# Nanobody substitutions at an acidic site on a Kingella gp18 domain protein

A glutamate on one of the target's strands lies at the centre of this site, contacted by two loops of the starting nanobody. The target is a cyanophage baseplate Pam3 plug gp18 domain-containing protein from Kingella, possibly a single domain of it. Structures and binding outcomes alike come from computation, with no measurement behind them.

Target sequence: MLALTLADANDFVIEAELDGAEYALHFAWNDENSYWALGLENADGVMQFEGLRICPNVDILAGLRYLDVPQGVLFCDGEPDRMAFVDERAQMIYAGADDVFV

Starting nanobody: QVQLQESGGGLVQAGGSLRLSCAASGGTVSSYNMGWFRQAPGKEREFVAASTRLMGRTYYADSVRGRFTISRDNAKNTVYLEMNSLKPEDTAVYYCAATLSNSFLRNGGLKFDFWGQGTQVTVSS

Co-folded model of the target and the binder:
Amino acid sequence: MLALTLADANDFVIEAELDGAEYALHFAWNDENSYWALGLENADGVMQFEGLRICPNVDILAGLRYLDVPQGVLFCDGEPDRMAFVDERAQMIYAGADDVFV
Amino acid sequence: QVQLQESGGGLVQAGGSLRLSCAASGGTVSSYNMGWFRQAPGKEREFVAASTRLMGRTYYADSVRGRFTISRDNAKNTVYLEMNSLKPEDTAVYYCAATLSNSFLRNGGLKFDFWGQGTQVTVSS
């Protein structure tokens, strides 16, 4: 499993290697409705999705694996309010396609 | 530990161009996310540009987008900042920086671990 290192900002990008492929994860805080929006960009610079609300403890990529996205499970452990990642009250976690959840 | 040395600063007239160089030693630029920052007298250091290691992306501060270009020359172990259409407000000490961190602001700058000594750029009207 891989925990993503996130930034203290309302708008940022994480470059990550997930299951041997490179992706850019776009995080944007929606201040009006108080949630994090997620976008995912493949190695060719093509956005696969954007504006997806991050909810806690769900398989974020469920129903999206027909796109060029990682085939494992991306989820948010904890409640993702604005400061939750900075305060380490929440984490974005990627479990590779062959990982076993406990 | 990577060590960074900037060069190429100087005095230039508004509208002019300048290219800064950042030579690395003790490490290779291809192993790091590389960035440029600047600090004007009495102001906080601000992000200028970044070139990412993993995806080869470039990011720019809004104030320099379209005027500045970051690039790498791996054969010379050097990172460049090409600055065009210079304005008096671009006057600052410019710092090269390196990090292994892969988190970036949308306009680029976050925790950089290794810093050069800086080179002065002065843009006269």

Numbering is sequential along each chain, not by an antibody scheme. All target residues named here are numbered below 50, and all binder residues above 50.

The central glutamate is Glu15. The binder's CDR2 loop meets it through Thr52, Leu54 and Met55, while Arg57 forms a salt bridge with target Glu41. In CDR3, Asn102 and Phe104 make backbone hydrogen bonds with the target strand at Glu15 and Val13, and Arg106 pairs with Asp11. Each mutant is made from and compared with the parent, meaning the best design so far.

## 1. Ser101 to Asp and Asn102 to Asp

In CDR3, Ser101 has no steady target contact, while Asn102 packs against target Glu15 and bonds to its backbone. Together the substitutions are predicted to boost binding, and this mutant becomes the parent. Asp101 grazes Thr5, Asp102 retains only the backbone bond, and Leu54 loses contact with Glu17 and Glu22. These contacts do not explain the gain, and neither substitution can be credited alone.

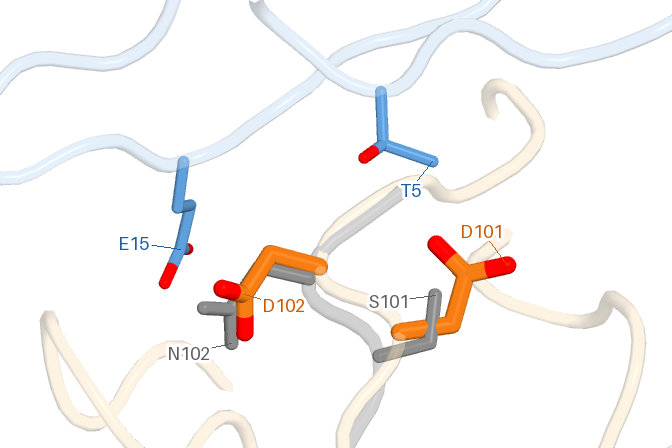
Ser101 to Asp and Asn102 to Asp near Thr5 and Glu15, with old side chains gray, new ones orange and target residues blue. Here and below, any dashes link polar atoms that lie close in one sampled model; the discussion ignores those that don't recur across predictions.

## 2. Leu54 to Phe

Leu54 in CDR2 rests on target Glu15 and Ala16. With Phe here, computed binding goes down. The ring keeps both contacts and also reaches Glu17 and Glu22, so the extra bulk may be poorly placed among these carboxylates, which prefer water.

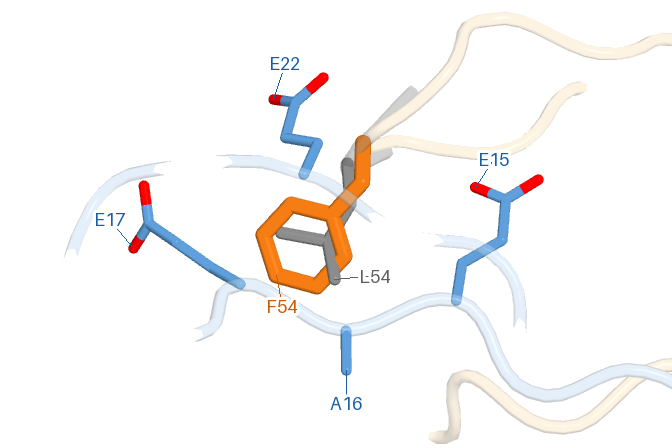
Leu54 to Phe beside target Glu15, Ala16, Glu17 and Glu22.

## 3. Arg57 to Lys

Arg57 in CDR2 forms the salt bridge with target Glu41. Lys leaves computed binding essentially unchanged, and the parent is retained. The bridge persists, and Arg106 gains contact with Val13. Either long, positive side chain appears to serve.

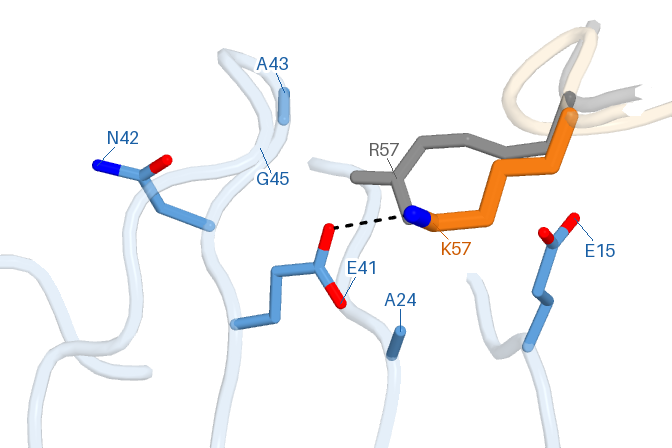
Arg57 to Lys with target Glu41, Asn42 and their neighbours.

## 4. Leu54 to Lys

Lys replaces the leucine lying against target Glu15 and Ala16. The substitution is predicted to diminish binding. Lys54 keeps those contacts and extends to Glu22, but forms no salt bridge. It probably gives up leucine's branched nonpolar surface without a charge pair in return.

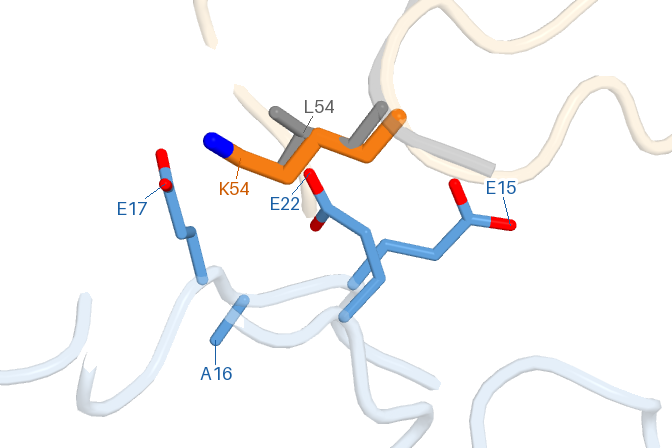
Leu54 to Lys beside target Glu15, Ala16, Glu17 and Glu22.

## 5. Arg57 to His

His takes the place of the arginine paired with target Glu41. Computed binding goes down. A hydrogen bond to Glu41 replaces the salt bridge. Histidine is shorter and mostly neutral, so with the Lys result this suggests that charge and reach matter here.

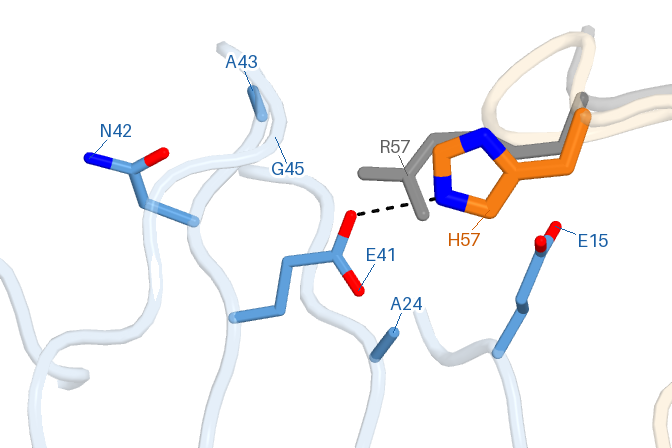
Arg57 to His with target Glu41, Asn42 and their neighbours.

## 6. Ser103 to Val

In the parent, Ser103 of CDR3 lies against target Ile14. Val makes little difference to predicted binding and is not adopted. It touches Thr5, Ala7 and Phe12 as well as Ile14, showing that broader nonpolar contact need not bring a computed gain.

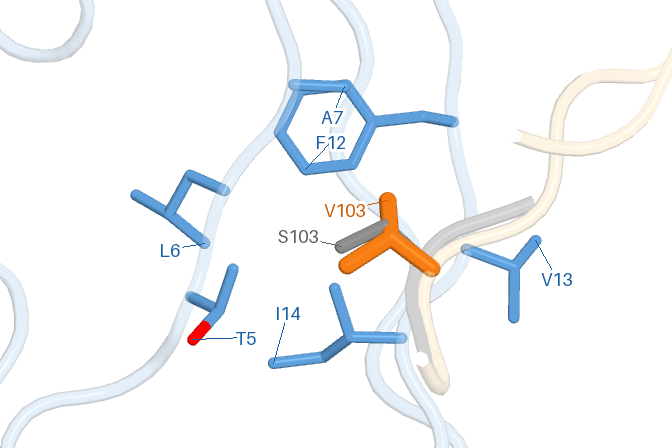
Ser103 to Val among target Thr5, Ala7, Phe12 and Ile14.

## 7. Leu54 to Lys and Leu110 to Arg

Leu54 covers target Glu15 and Ala16, whereas Leu110 in CDR3 has no steady contact. The pair of substitutions is predicted to diminish binding. Lys54 again reaches Glu22, Arg110 stays clear of the target, and Arg57 gains a salt bridge with Glu15. Lys54 was already unfavorable alone, and the added arginine does not rescue it.

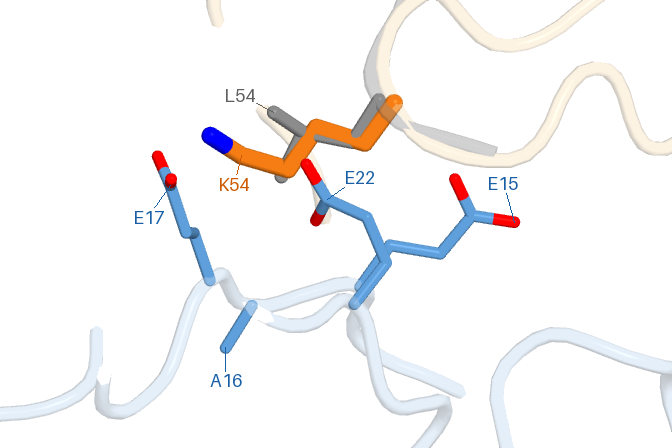
Leu54 to Lys in the double mutant, beside target Glu15, Ala16, Glu17 and Glu22.

## 8. Leu105 to Pro

Leu105 in CDR3 only brushes target Ala9, Asp11 and Phe12. With Pro, computed binding goes up, making this mutant the new parent. Pro105 packs against Ala9, and Arg106 gains a backbone hydrogen bond with Asp11. Proline's ring restricts the backbone and may hold the loop in a shape that extends its pairing with the target strand.

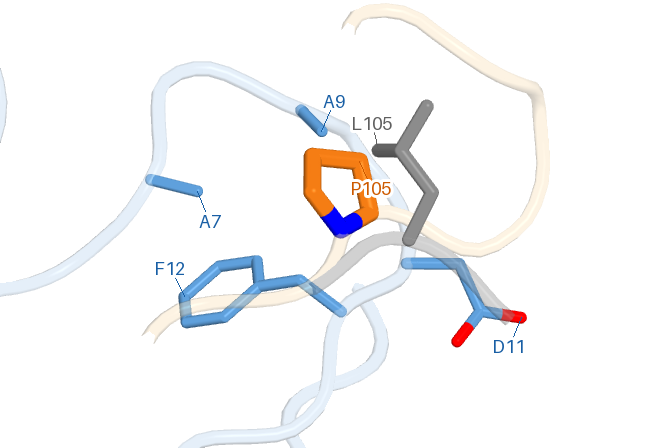
Leu105 to Pro near target Ala7, Ala9, Asp11 and Phe12.

## 9. Asp102 to Arg

Asp102 pairs with the backbone of target Glu15. Arg is predicted to diminish binding greatly. The mutant yields no reliable bound structure, so the cause is uncertain. A long positive side chain may fit poorly where the two backbones meet, despite the acidic surroundings.

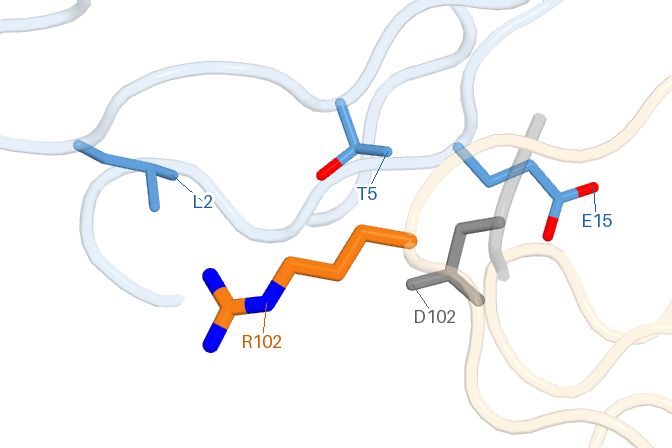
Asp102 to Arg, overlaid on the parent's pose, near target Leu2, Thr5 and Glu15.

## 10. Phe104 to Ala

Phe104 in CDR3 bonds to the backbone of target Val13 and packs against Glu15. Computed binding goes down steeply with Ala. The small residue makes only glancing contact with Val13, and Arg106 loses its backbone bond and packing with Asp11. The ring seems to help seat this whole stretch of loop.

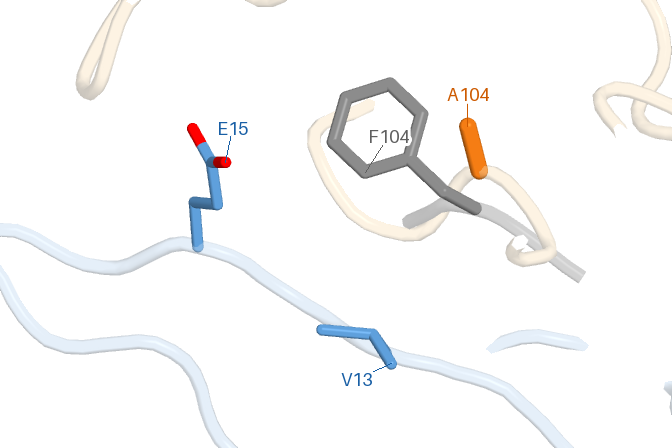
Phe104 to Ala beside target Val13 and Glu15.

## 11. Phe104 to Leu

Leu is substituted for the same phenylalanine, which spans target Val13 and Glu15. Here too, computed binding goes down sharply. The backbone bond to Val13 survives, but the packing on Glu15 does not. Hydrophobicity alone appears insufficient without the ring's broad, flat face.

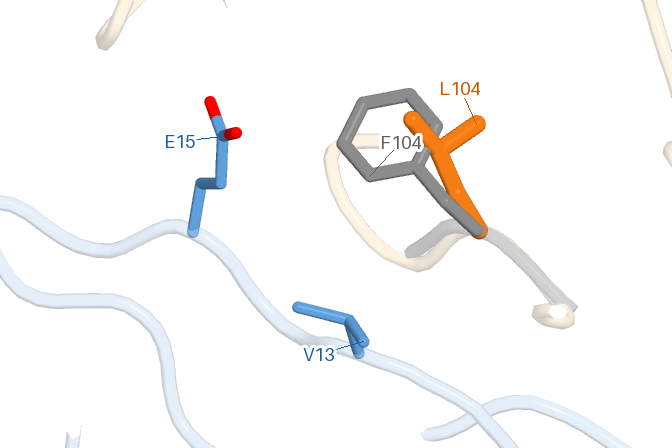
Phe104 to Leu beside target Val13 and Glu15.

## 12. Phe104 to Arg

Arg now replaces the ring that contacts target Glu15 and whose backbone bonds to Val13. This is predicted to diminish binding, though less than Ala or Leu. Arg104 keeps the backbone bond but neither packs on Glu15 nor forms a salt bridge with it. Its length and flat guanidinium group may partly mimic the ring, although the contacts do not show this.

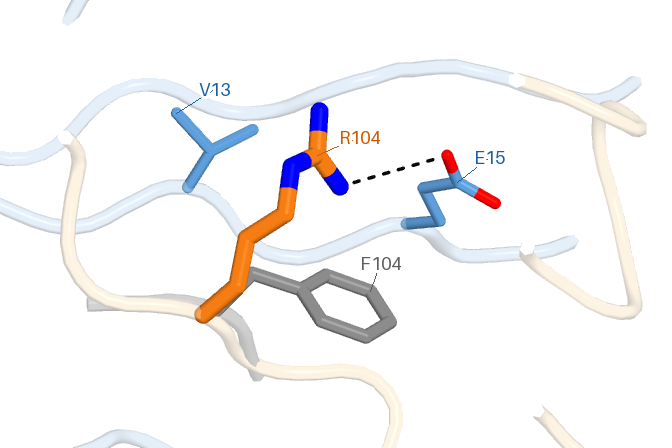
Phe104 to Arg beside target Val13 and Glu15.

## 13. Ser103 to Thr and Pro105 to Leu

In the current parent, Ser103 touches target Ala7 and Pro105 touches Ala9. The double substitution sends computed binding far down. Thr103 bonds to the Thr5 backbone and packs on Ala7, Phe12 and Ile14, Leu105 meets Ala9 and Phe12, and Asp102 gains packing on Glu15. However, Arg106 loses the backbone bond to Asp11 that arrived with proline. Given mutant 8, the reversion probably contributes, while the share of Thr103 is unknown.

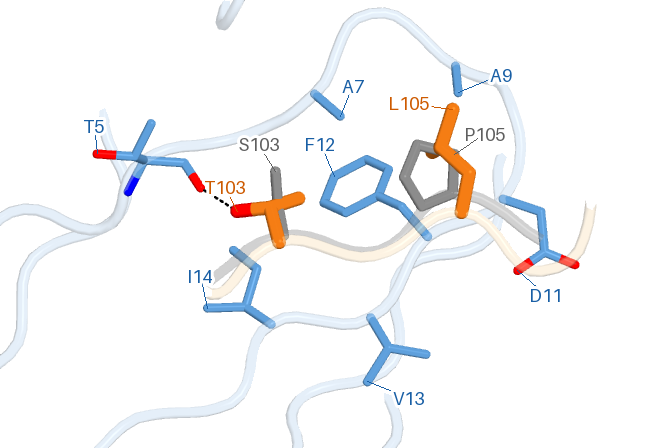
Ser103 to Thr and Pro105 to Leu near target Thr5, Ala7, Ala9, Asp11, Phe12 and Ile14.

## 14. Gly109 to Leu

Gly109 in CDR3 has no steady contact with the target. Leu is predicted to diminish binding. It makes no steady contact either, and Asp102 gains packing on Glu15, so the interface offers no explanation. The loop may need a backbone conformation that glycine adopts more easily.

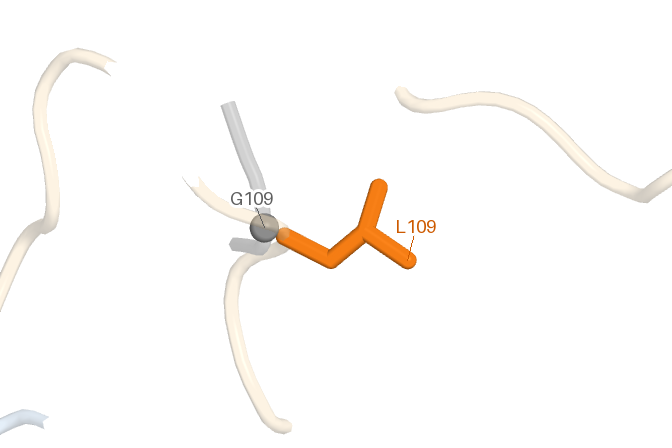
Gly109 to Leu, with no target residue close enough to be drawn.

## 15. Thr52 to Ser

Thr52 in CDR2 packs against target Glu15 and hydrogen-bonds to it. Ser is predicted to boost binding and is carried forward. The hydrogen bond remains without the packing, Tyr59 gains a bond to Glu15, and Arg57 gains one to the Asn42 backbone. Removing a methyl group may let CDR2 settle more closely around the glutamate.

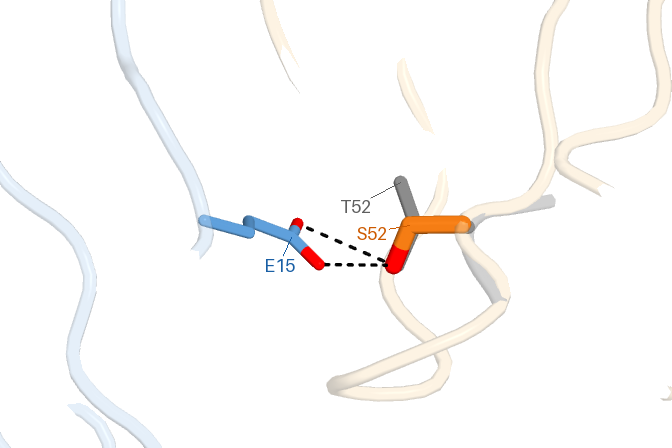
Thr52 to Ser beside target Glu15.

## 16. Leu54 to Glu

Leu54 still lies on target Glu15 and Ala16. With Glu, computed binding goes down by a wide margin, and no dependable bound structure emerges. Repulsion from Glu15, Glu17 and Glu22 is a plausible cause, along with the loss of nonpolar packing.

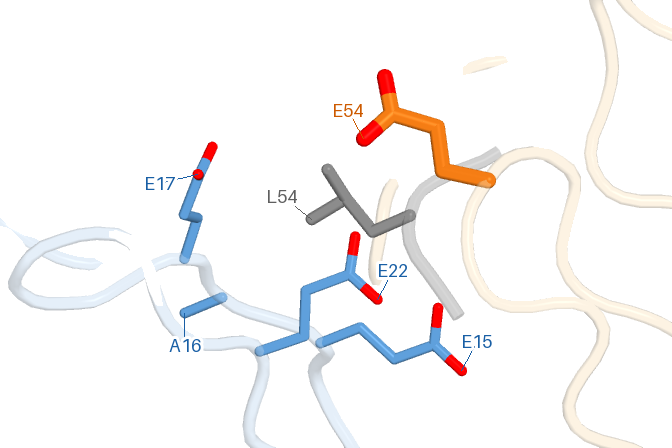
Leu54 to Glu beside target Glu15, Ala16, Glu17 and Glu22.

## The best design and what the target favors

Mutant 15 is the best overall, carrying Thr52 to Ser, Ser101 to Asp, Asn102 to Asp and Leu105 to Pro. It is predicted to bind far better than the starting nanobody, and its interface is modelled with confidence.

Final nanobody: QVQLQESGGGLVQAGGSLRLSCAASGGTVSSYNMGWFRQAPGKEREFVAASSRLMGRTYYADSVRGRFTISRDNAKNTVYLEMNSLKPEDTAVYYCAATLDDSFPRNGGLKFDFWGQGTQVTVSS

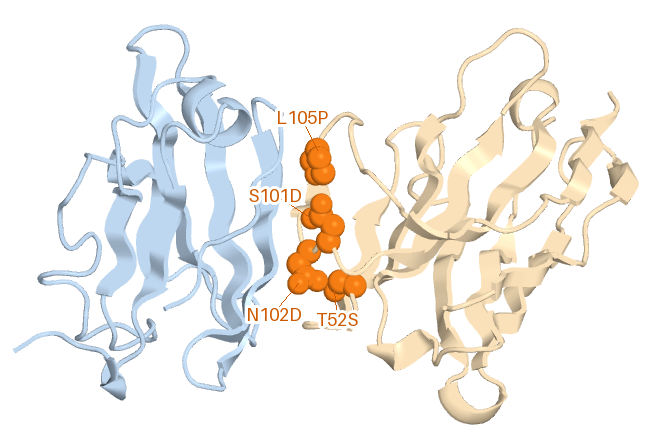
The final complex, with the target pale blue, the binder pale orange and side chains that differ from the start as orange spheres.

The predictions favor a CDR3 that pairs with the target backbone at Glu15, Val13 and Asp11, through binder positions 102, 104 and 106. They favor Asp over Arg at 102, the aromatic Phe at 104, Pro at 105 and Gly at 109. Arg106, never varied, supplies a salt bridge to Asp11, while position 103 accepts Ser or Val.

In CDR2, they favor a small hydroxyl side chain at 52, which joins Tyr59 in bonding to target Glu15, a compact nonpolar Leu at 54, and Arg or Lys at 57 facing Glu41. Met55, also unvaried, packs across Glu15, Glu22, Tyr23 and Ala24.

The changes to avoid are aromatic bulk or charge at 54, especially negative charge, His at 57, and loss of the ring at 104. Although the site is acidic, adding positive residues brings no predicted gain in any mutant tried.